The target is a bacterial CoA-binding protein, possibly one domain of a longer chain, with the sequence: MEVVAVIGASSDTNRYSYKAMEMLEEYGHTPVPVHPREEVVRGVKVTHNLGDLAGQKIDTVTVYVNPAISDKYEKDLIAVNPKRVIFNPGAENPRLEAALAKNGIQVENACTLVLLRTNQF

The binder is a 78-residue minibinder, and the working design at the outset is: MSKRERLRAALRRMVAAETFMEVVDIAGDAIEEVGVSAAQLLEVLEEEVPAQYGGDDNLNQDMRDFLKGLRNGVAANQ

Modelled complex:
Amino acid sequence: MEVVAVIGASSDTNRYSYKAMEMLEEYGHTPVPVHPREEVVRGVKVTHNLGDLAGQKIDTVTVYVNPAISDKYEKDLIAVNPKRVIFNPGAENPRLEAALAKNGIQVENACTLVLLRTNQF
Amino acid sequence: MSKRERLRAALRRMVAAETFMEVVDIAGDAIEEVGVSAAQLLEVLEEEVPAQYGGDDNLNQDMRDFLKGLRNGVAANQ
Repeated sequence: MEVVAVIGASSDTNRYSYKAMEMLEEYGHTPVPVHPREEVVRGVKVTHNLGDLAGQKIDTVTVYVNPAISDKYEKDLIAVNPKRVIFNPGAENPRLEAALAKNGIQVENACTLVLLRTNQF
Repeated sequence: MSKRERLRAALRRMVAAETFMEVVDIAGDAIEEVGVSAAQLLEVLEEEVPAQYGGDDNLNQDMRDFLKGLRNGVAANQ
């Protein structure tokens, strides 16, 4: 069981970040939705500022936002210091991935939903 | 029927699926019911997709997205 921050978590049920929230719950993990404007996703209060999670034990961060957005999270990701960060399809950010790896954070380009359903998470 | 034949049948259902989530669910069910790992599933799909469909380019987007995810997951767990 992990505590998983979901960057780009959405209340739109058609979004993969919403489905990720749902599947993480189903698989016994604790999802923490992160979005600048959403208030609640799947009954969980949204964290608007990723840096507010610093000092909490976050095992994994899964990223569903494009590089232009994820570039802005670099300092906060380093401060949160998760064991790993997963960049989902379309979210790949080689510069950010390199920066995180330099700070001892494991980085992975993978689909969180596929990892969960195929017992690879 | 054999594990390979059961996985081949699952592949046909995955290709016929209407949504990405349906593809993912069929694959997960196959892993559980047939008793294979993600790597074993991938090994069969890498052989069967070219054989049955001519390659990834002849698959719909949901199936291509799924295979990319499965490959990346297996590679990350090496």

The site on the target combines a helix carrying Tyr16, Lys19 and Met23, a strand running from Glu108 to Ala110, the loop residue Cys111, a second helix from Leu113 to Thr118, and the loop residues Asn119 and Gln120. The binder meets it mainly with its helices 2 and 4. On helix 2, Phe20, Met21 and Val24 supply nonpolar contacts, while Asp25, Asp29 and Glu32 form salt bridges with the target's Arg117. Helix 4 brings Phe66, Leu70 and Asn72, and helix 3 adds Ala38. The structures and the effects on binding described here are computed, not measured; they are likely, but no experiment has confirmed them. Each replacement is made on the working design, the best so far, and is carried forward only if the prediction improves.

The first design carries I31M. Ile31, on helix 2 of the binder, packs against the target's Thr118. The call for this replacement is that predicted binding is flat, so the working design stays as it is. Met31 keeps the contact with Thr118, probably because one flexible nonpolar side chain stands in adequately for another.

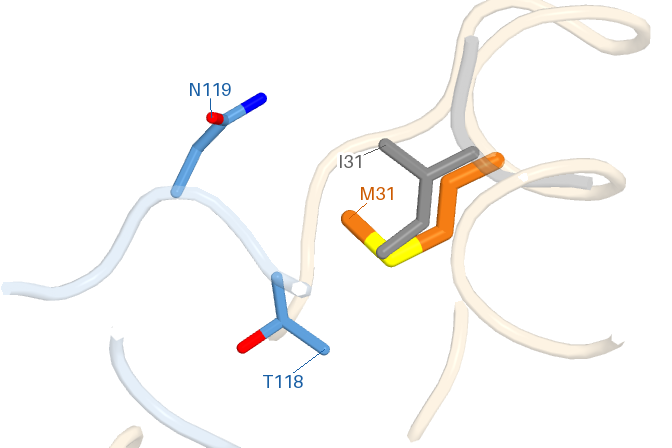
I31M in close-up, with the old side chain in gray, the new one in orange and the target's Thr118 and Asn119 in blue. Throughout, dashed lines are the polar contacts of just the one model drawn; the discussion ignores those that don't recur across predictions.

V24F changes another helix 2 residue. Val24 lies against the target's Arg117, close to the acidic residues that pair with the same arginine. The status of V24F is a predicted affinity far below that of the working design, which is retained. The model finds no reliable placement for Phe24, perhaps because the ring is too large for the space valine fills.

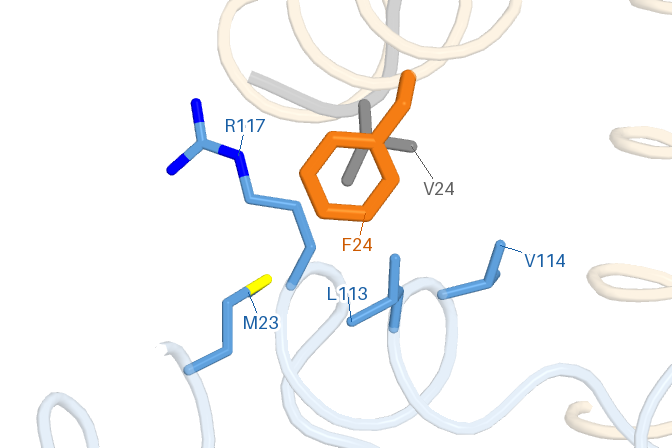
V24F in close-up, with the target's Met23, Leu113, Val114 and Arg117.

The next design combines A38T, on helix 3, with F66L, on helix 4. Ala38 touches the target's Gln120, and Phe66 packs on Val114. The predicted change in binding for the pair is a large decrease, and neither replacement is kept. Neither new side chain settles into a dependable position, and the pair alone cannot show which of them is responsible.

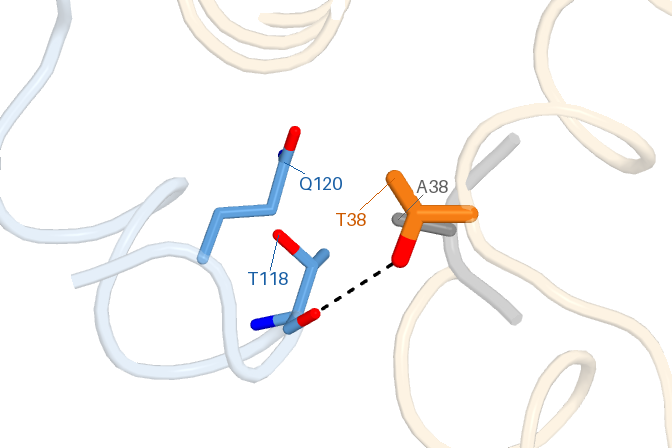
A38T in close-up, with the target's Thr118 and Gln120.

F66I tests the helix 4 position by itself, replacing the aromatic ring that packs on the target's Val114 with a branched aliphatic chain. With F66I, the binder is predicted to grip the target much worse, and Phe66 stays. The contact with Val114 is no longer modelled with confidence. Isoleucine is also nonpolar, so the loss may reflect the missing aromatic ring.

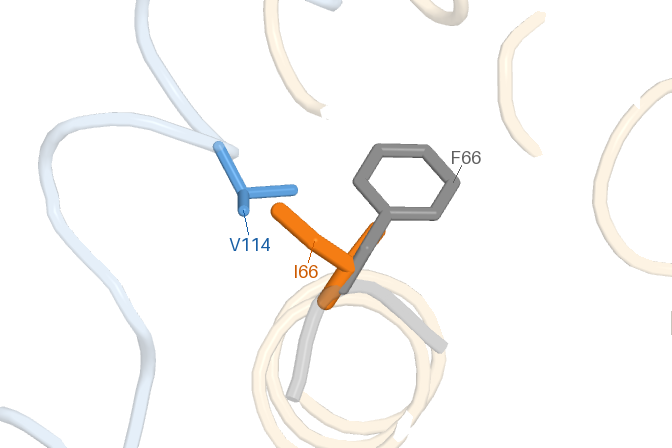
F66I in close-up, with the target's Val114.

A38Y returns to helix 3, where the small Ala38 sits against the target's Gln120. On the matter of A38Y, predicted binding suffers badly, and alanine is retained. Tyr38 has no trustworthy pose; its bulk is the likely problem at a position occupied by so small a side chain.

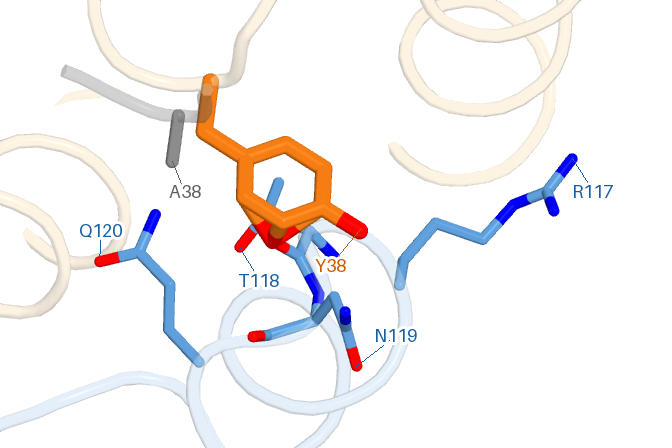
A38Y in close-up, with the target's Arg117, Thr118, Asn119 and Gln120.

V24A goes the other way in size from the earlier phenylalanine, trimming the valine that lies against the target's Arg117. The call for V24A is that predicted binding is down, though by less than with phenylalanine, and Val24 remains in the working design. Ala24 still touches Arg117, but its smaller side chain presumably offers less nonpolar surface.

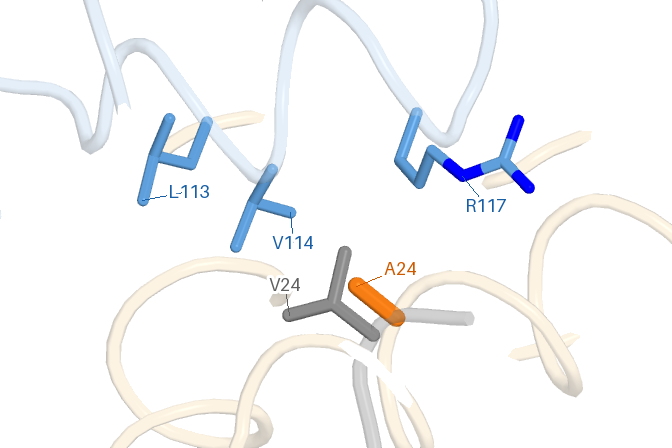
V24A in close-up, with the target's Leu113, Val114 and Arg117.

A38L places a mid-sized aliphatic side chain on helix 3, again in place of the alanine beside the target's Gln120. Predicted affinity for A38L is greatly diminished relative to the working design, which does not change. The model cannot place Leu38 with confidence. As with tyrosine, size is the plausible objection, since leucine is nonpolar like alanine but considerably larger.

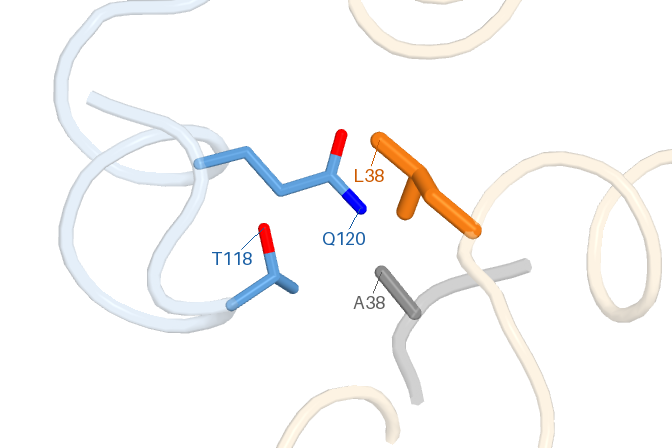
A38L in close-up, with the target's Thr118 and Gln120.

F66H keeps an aromatic ring on helix 4 but makes it smaller and more polar, where Phe66 packs on the target's Val114. The predicted binding change for F66H is a large decrease, and phenylalanine stays. No secure contact is modelled for His66. The likely reason is that a polar ring is a poor partner for the nonpolar Val114.

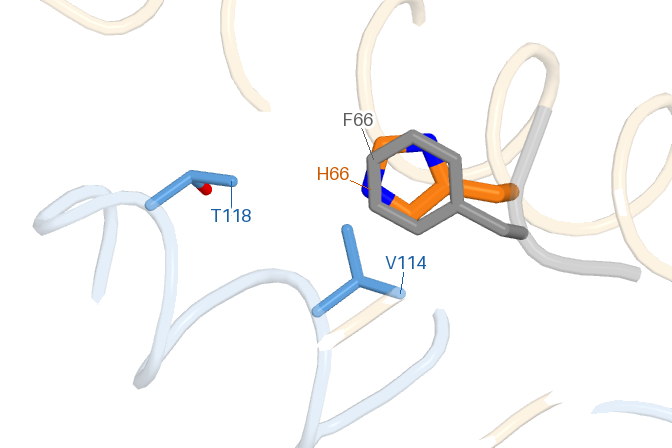
F66H in close-up, with the target's Val114 and Thr118.

G73A adds a single methyl group near the end of helix 4. Gly73 makes only slight contact with the target's Leu115 and Gln120. With G73A, the binder is predicted to hold the target far less well, and the glycine is kept. Ala73 has no confident placement. Even this small side chain may be too much here, although such light contacts do not fully explain so large an effect.

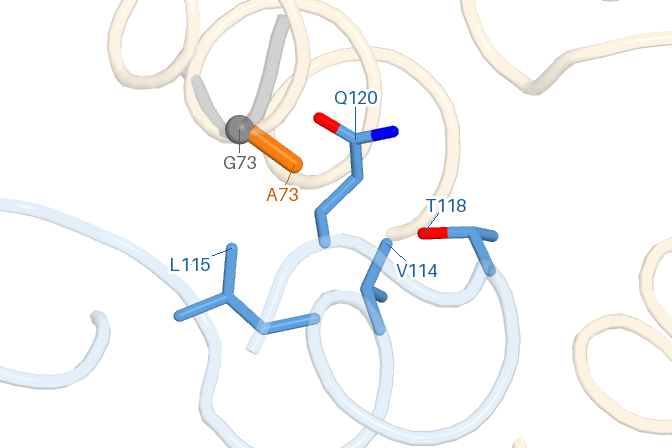
G73A in close-up, with the target's Val114, Leu115, Thr118 and Gln120.

V24R puts a long, positively charged side chain on helix 2, where Val24 lies against the target's Arg117. On the matter of V24R, predicted binding suffers heavily, and the valine stays. The modelled position of Arg24 is unreliable. A second positive charge beside Arg117 would be expected to repel it.

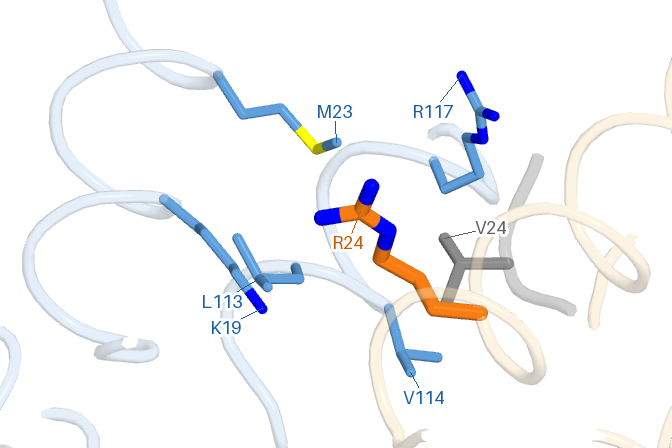
V24R in close-up, with the target's Lys19, Met23, Leu113, Val114 and Arg117.

The following design joins F20I, on helix 2, with D62R, on helix 4. Phe20 packs on the target's Tyr16 and Cys111, whereas Asp62 has no steady contact with the target. The call for the pair is that predicted binding is sharply down, so neither is carried forward. Neither new residue is placed with confidence. Losing the ring of Phe20 is a possible cause, but the pairing leaves this unresolved.

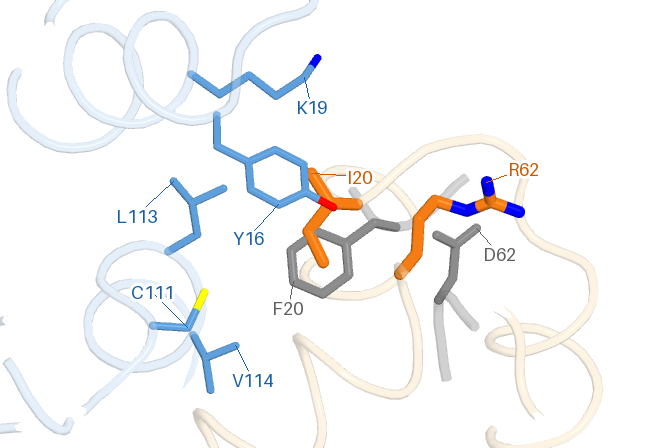
F20I and D62R in close-up, with the target's Tyr16, Lys19, Cys111, Leu113 and Val114.

F66Y and K68Q are then made together on helix 4. Phe66 packs on the target's Val114, and Lys68 forms a salt bridge with the target's Glu92. Predicted affinity for this design is much diminished, and the working design stands. Both new side chains lack a firm pose. Tyrosine adds a polar hydroxyl and glutamine gives up the positive charge, but the separate effects cannot be told apart.

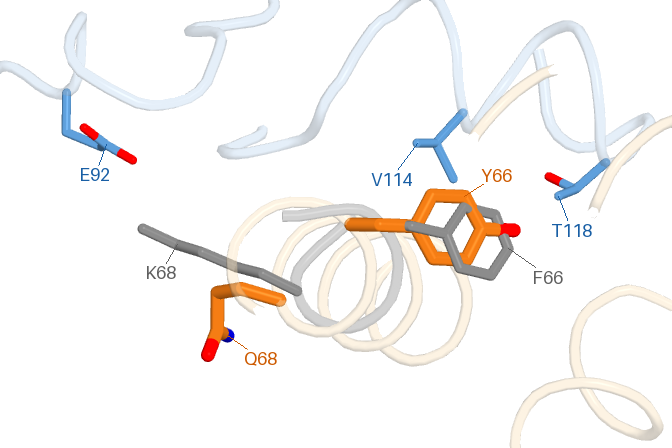
F66Y and K68Q in close-up, with the target's Glu92, Val114 and Thr118.

F20L examines position 20 alone, exchanging the phenylalanine that packs on the target's Tyr16 and Cys111 for a leucine. The predicted binding change for F20L is a large decrease, and Phe20 is retained. Leu20 is not placed reliably. Since leucine is also nonpolar, the aromatic ring itself seems to matter at this position.

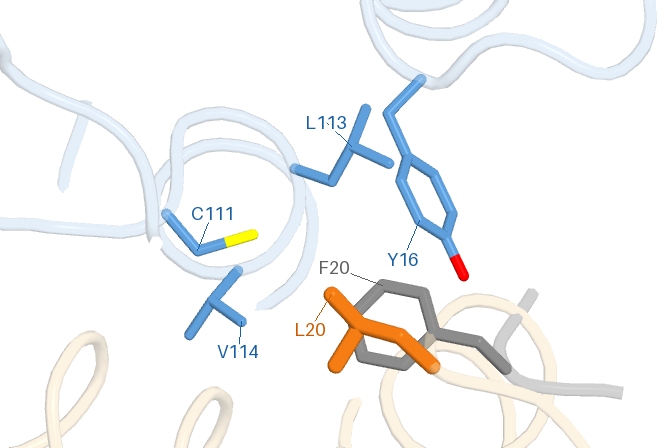
F20L in close-up, with the target's Tyr16, Cys111, Leu113 and Val114.

D25N and E32D together alter two of the three helix 2 acids that form salt bridges with the target's Arg117. One loses its charge; the other keeps it on a shorter side chain. With D25N and E32D, the binder is predicted to grip the target better, and both enter the working design. Asp32 maintains its salt bridge, while Asn25 now makes only slight contact with Arg117. These contacts do not explain the gain, nor do they show which replacement provides it.

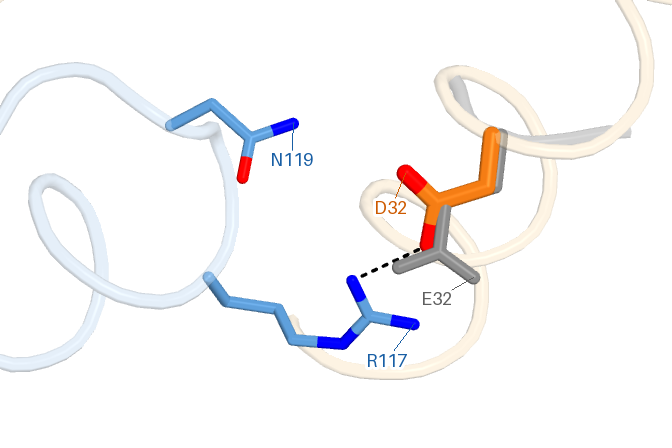
E32D in close-up, with the target's Arg117 and Asn119.

On this updated design, D29Q removes another helix 2 acid that forms a salt bridge with the target's Arg117, and G73R places a long charged side chain where Gly73 lightly touches Leu115 and Gln120. On the matter of this pair, predicted binding suffers greatly, and neither is kept. Neither residue has a confident pose. The lost negative charge and the added bulk could each contribute.

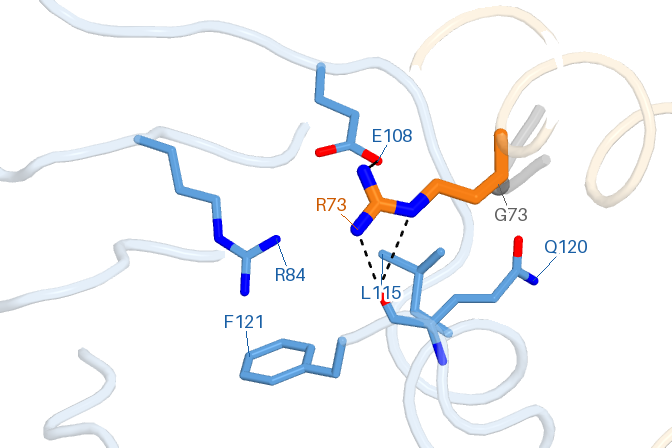
G73R in close-up, with the target's Arg84, Glu108, Leu115, Gln120 and Phe121.

A76L enlarges a small residue close to the binder's C-terminus, where Ala76 packs on the target's Glu108. The call for A76L is that predicted binding is up by a large margin, and Leu76 joins the working design. It still packs on Glu108, and Phe66 now reaches the target's Thr118 as well as Val114. The larger nonpolar side chain probably buries more surface.

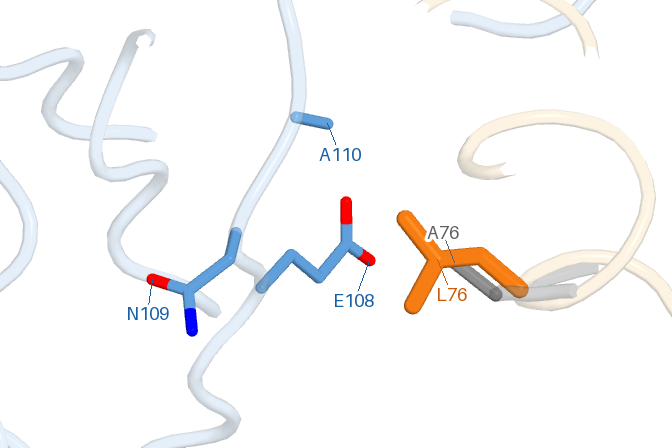
A76L in close-up, with the target's Glu108, Asn109 and Ala110.

G73L tests a bulky nonpolar side chain at the helix 4 glycine, which still makes only light contact with the target's Leu115 and Gln120. Predicted affinity for G73L falls far below that of the working design, and Gly73 remains. Leu73 finds no dependable position, most simply because there is little room for a side chain.

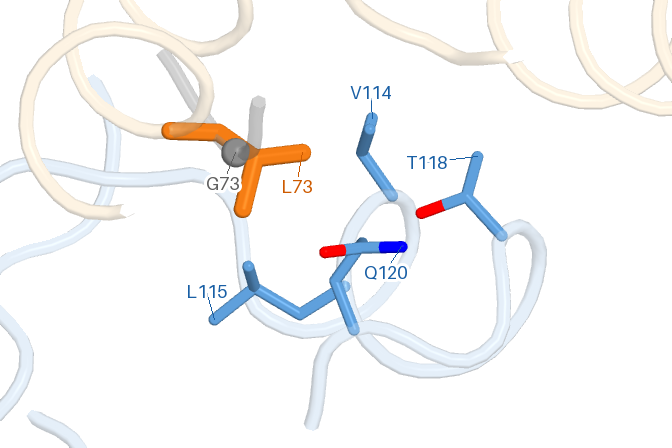
G73L in close-up, with the target's Val114, Leu115, Thr118 and Gln120.

N72Q lengthens the neighboring side chain while keeping its amide. In the working design, Asn72 makes only slight contact with the target's Asn109. The predicted binding change for N72Q is an increase, and the replacement is kept. The side chain of Gln72 hydrogen-bonds to the backbone of Asn109 and packs on Ala110. Its extra length probably helps it reach both.

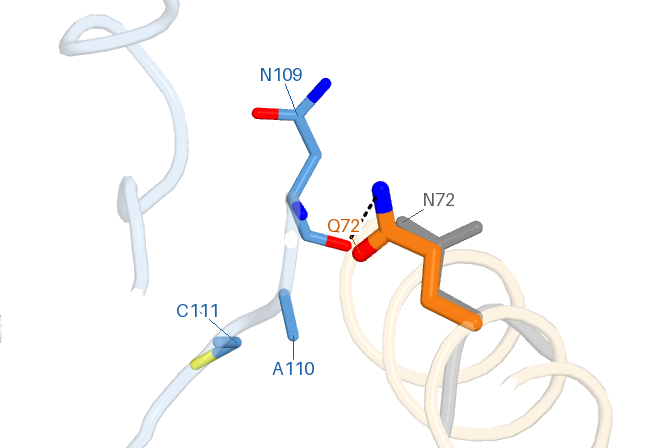
N72Q in close-up, with the target's Asn109, Ala110 and Cys111.

The best design overall therefore carries D25N, E32D, N72Q and A76L, and its predicted binding is far better than that of the starting design. Its sequence is: MSKRERLRAALRRMVAAETFMEVVNIAGDAIDEVGVSAAQLLEVLEEEVPAQYGGDDNLNQDMRDFLKGLRQGVALNQ

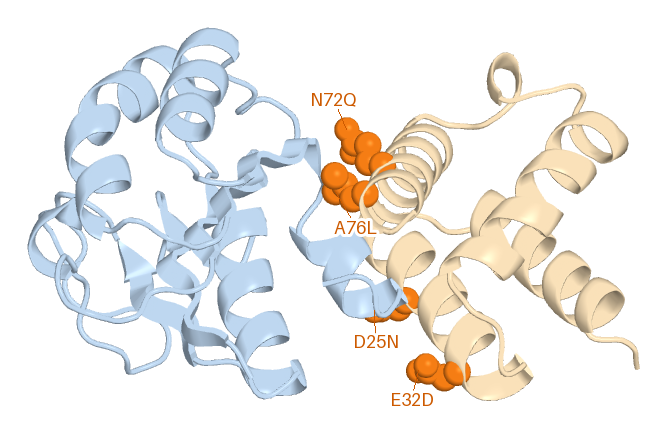
The whole final complex, with the target in pale blue, the binder in pale orange and the side chains that differ from the start as orange spheres.

Taken together, the predictions favor a binder that presents two aromatic anchors. Phe20 sits against the target's Tyr16 and Cys111, and Phe66 against Val114 and Thr118; leucine at 20, and isoleucine or histidine at 66, are each predicted to be much worse. Between these anchors, the target's Arg117 calls for negative charge, supplied in the final model by Asp29 and Asp32. Not every acid around it need remain, since Asn25 is tolerated in the improved pair, though its own effect is unknown. Valine suits position 24, where alanine appears too small, phenylalanine too large and arginine wrongly charged.

Near Gln120, the predictions favor restraint: alanine at 38 and glycine at 73, with larger side chains avoided at both. Position 31 is more forgiving, accepting isoleucine or methionine against Thr118. Along the strand, a longer amide at 72 suits the backbone of Asn109, and a larger nonpolar residue at 76 suits the surface beside Glu108. Added bulk is thus predicted to help at the end of helix 4, but not at Gly73 within it.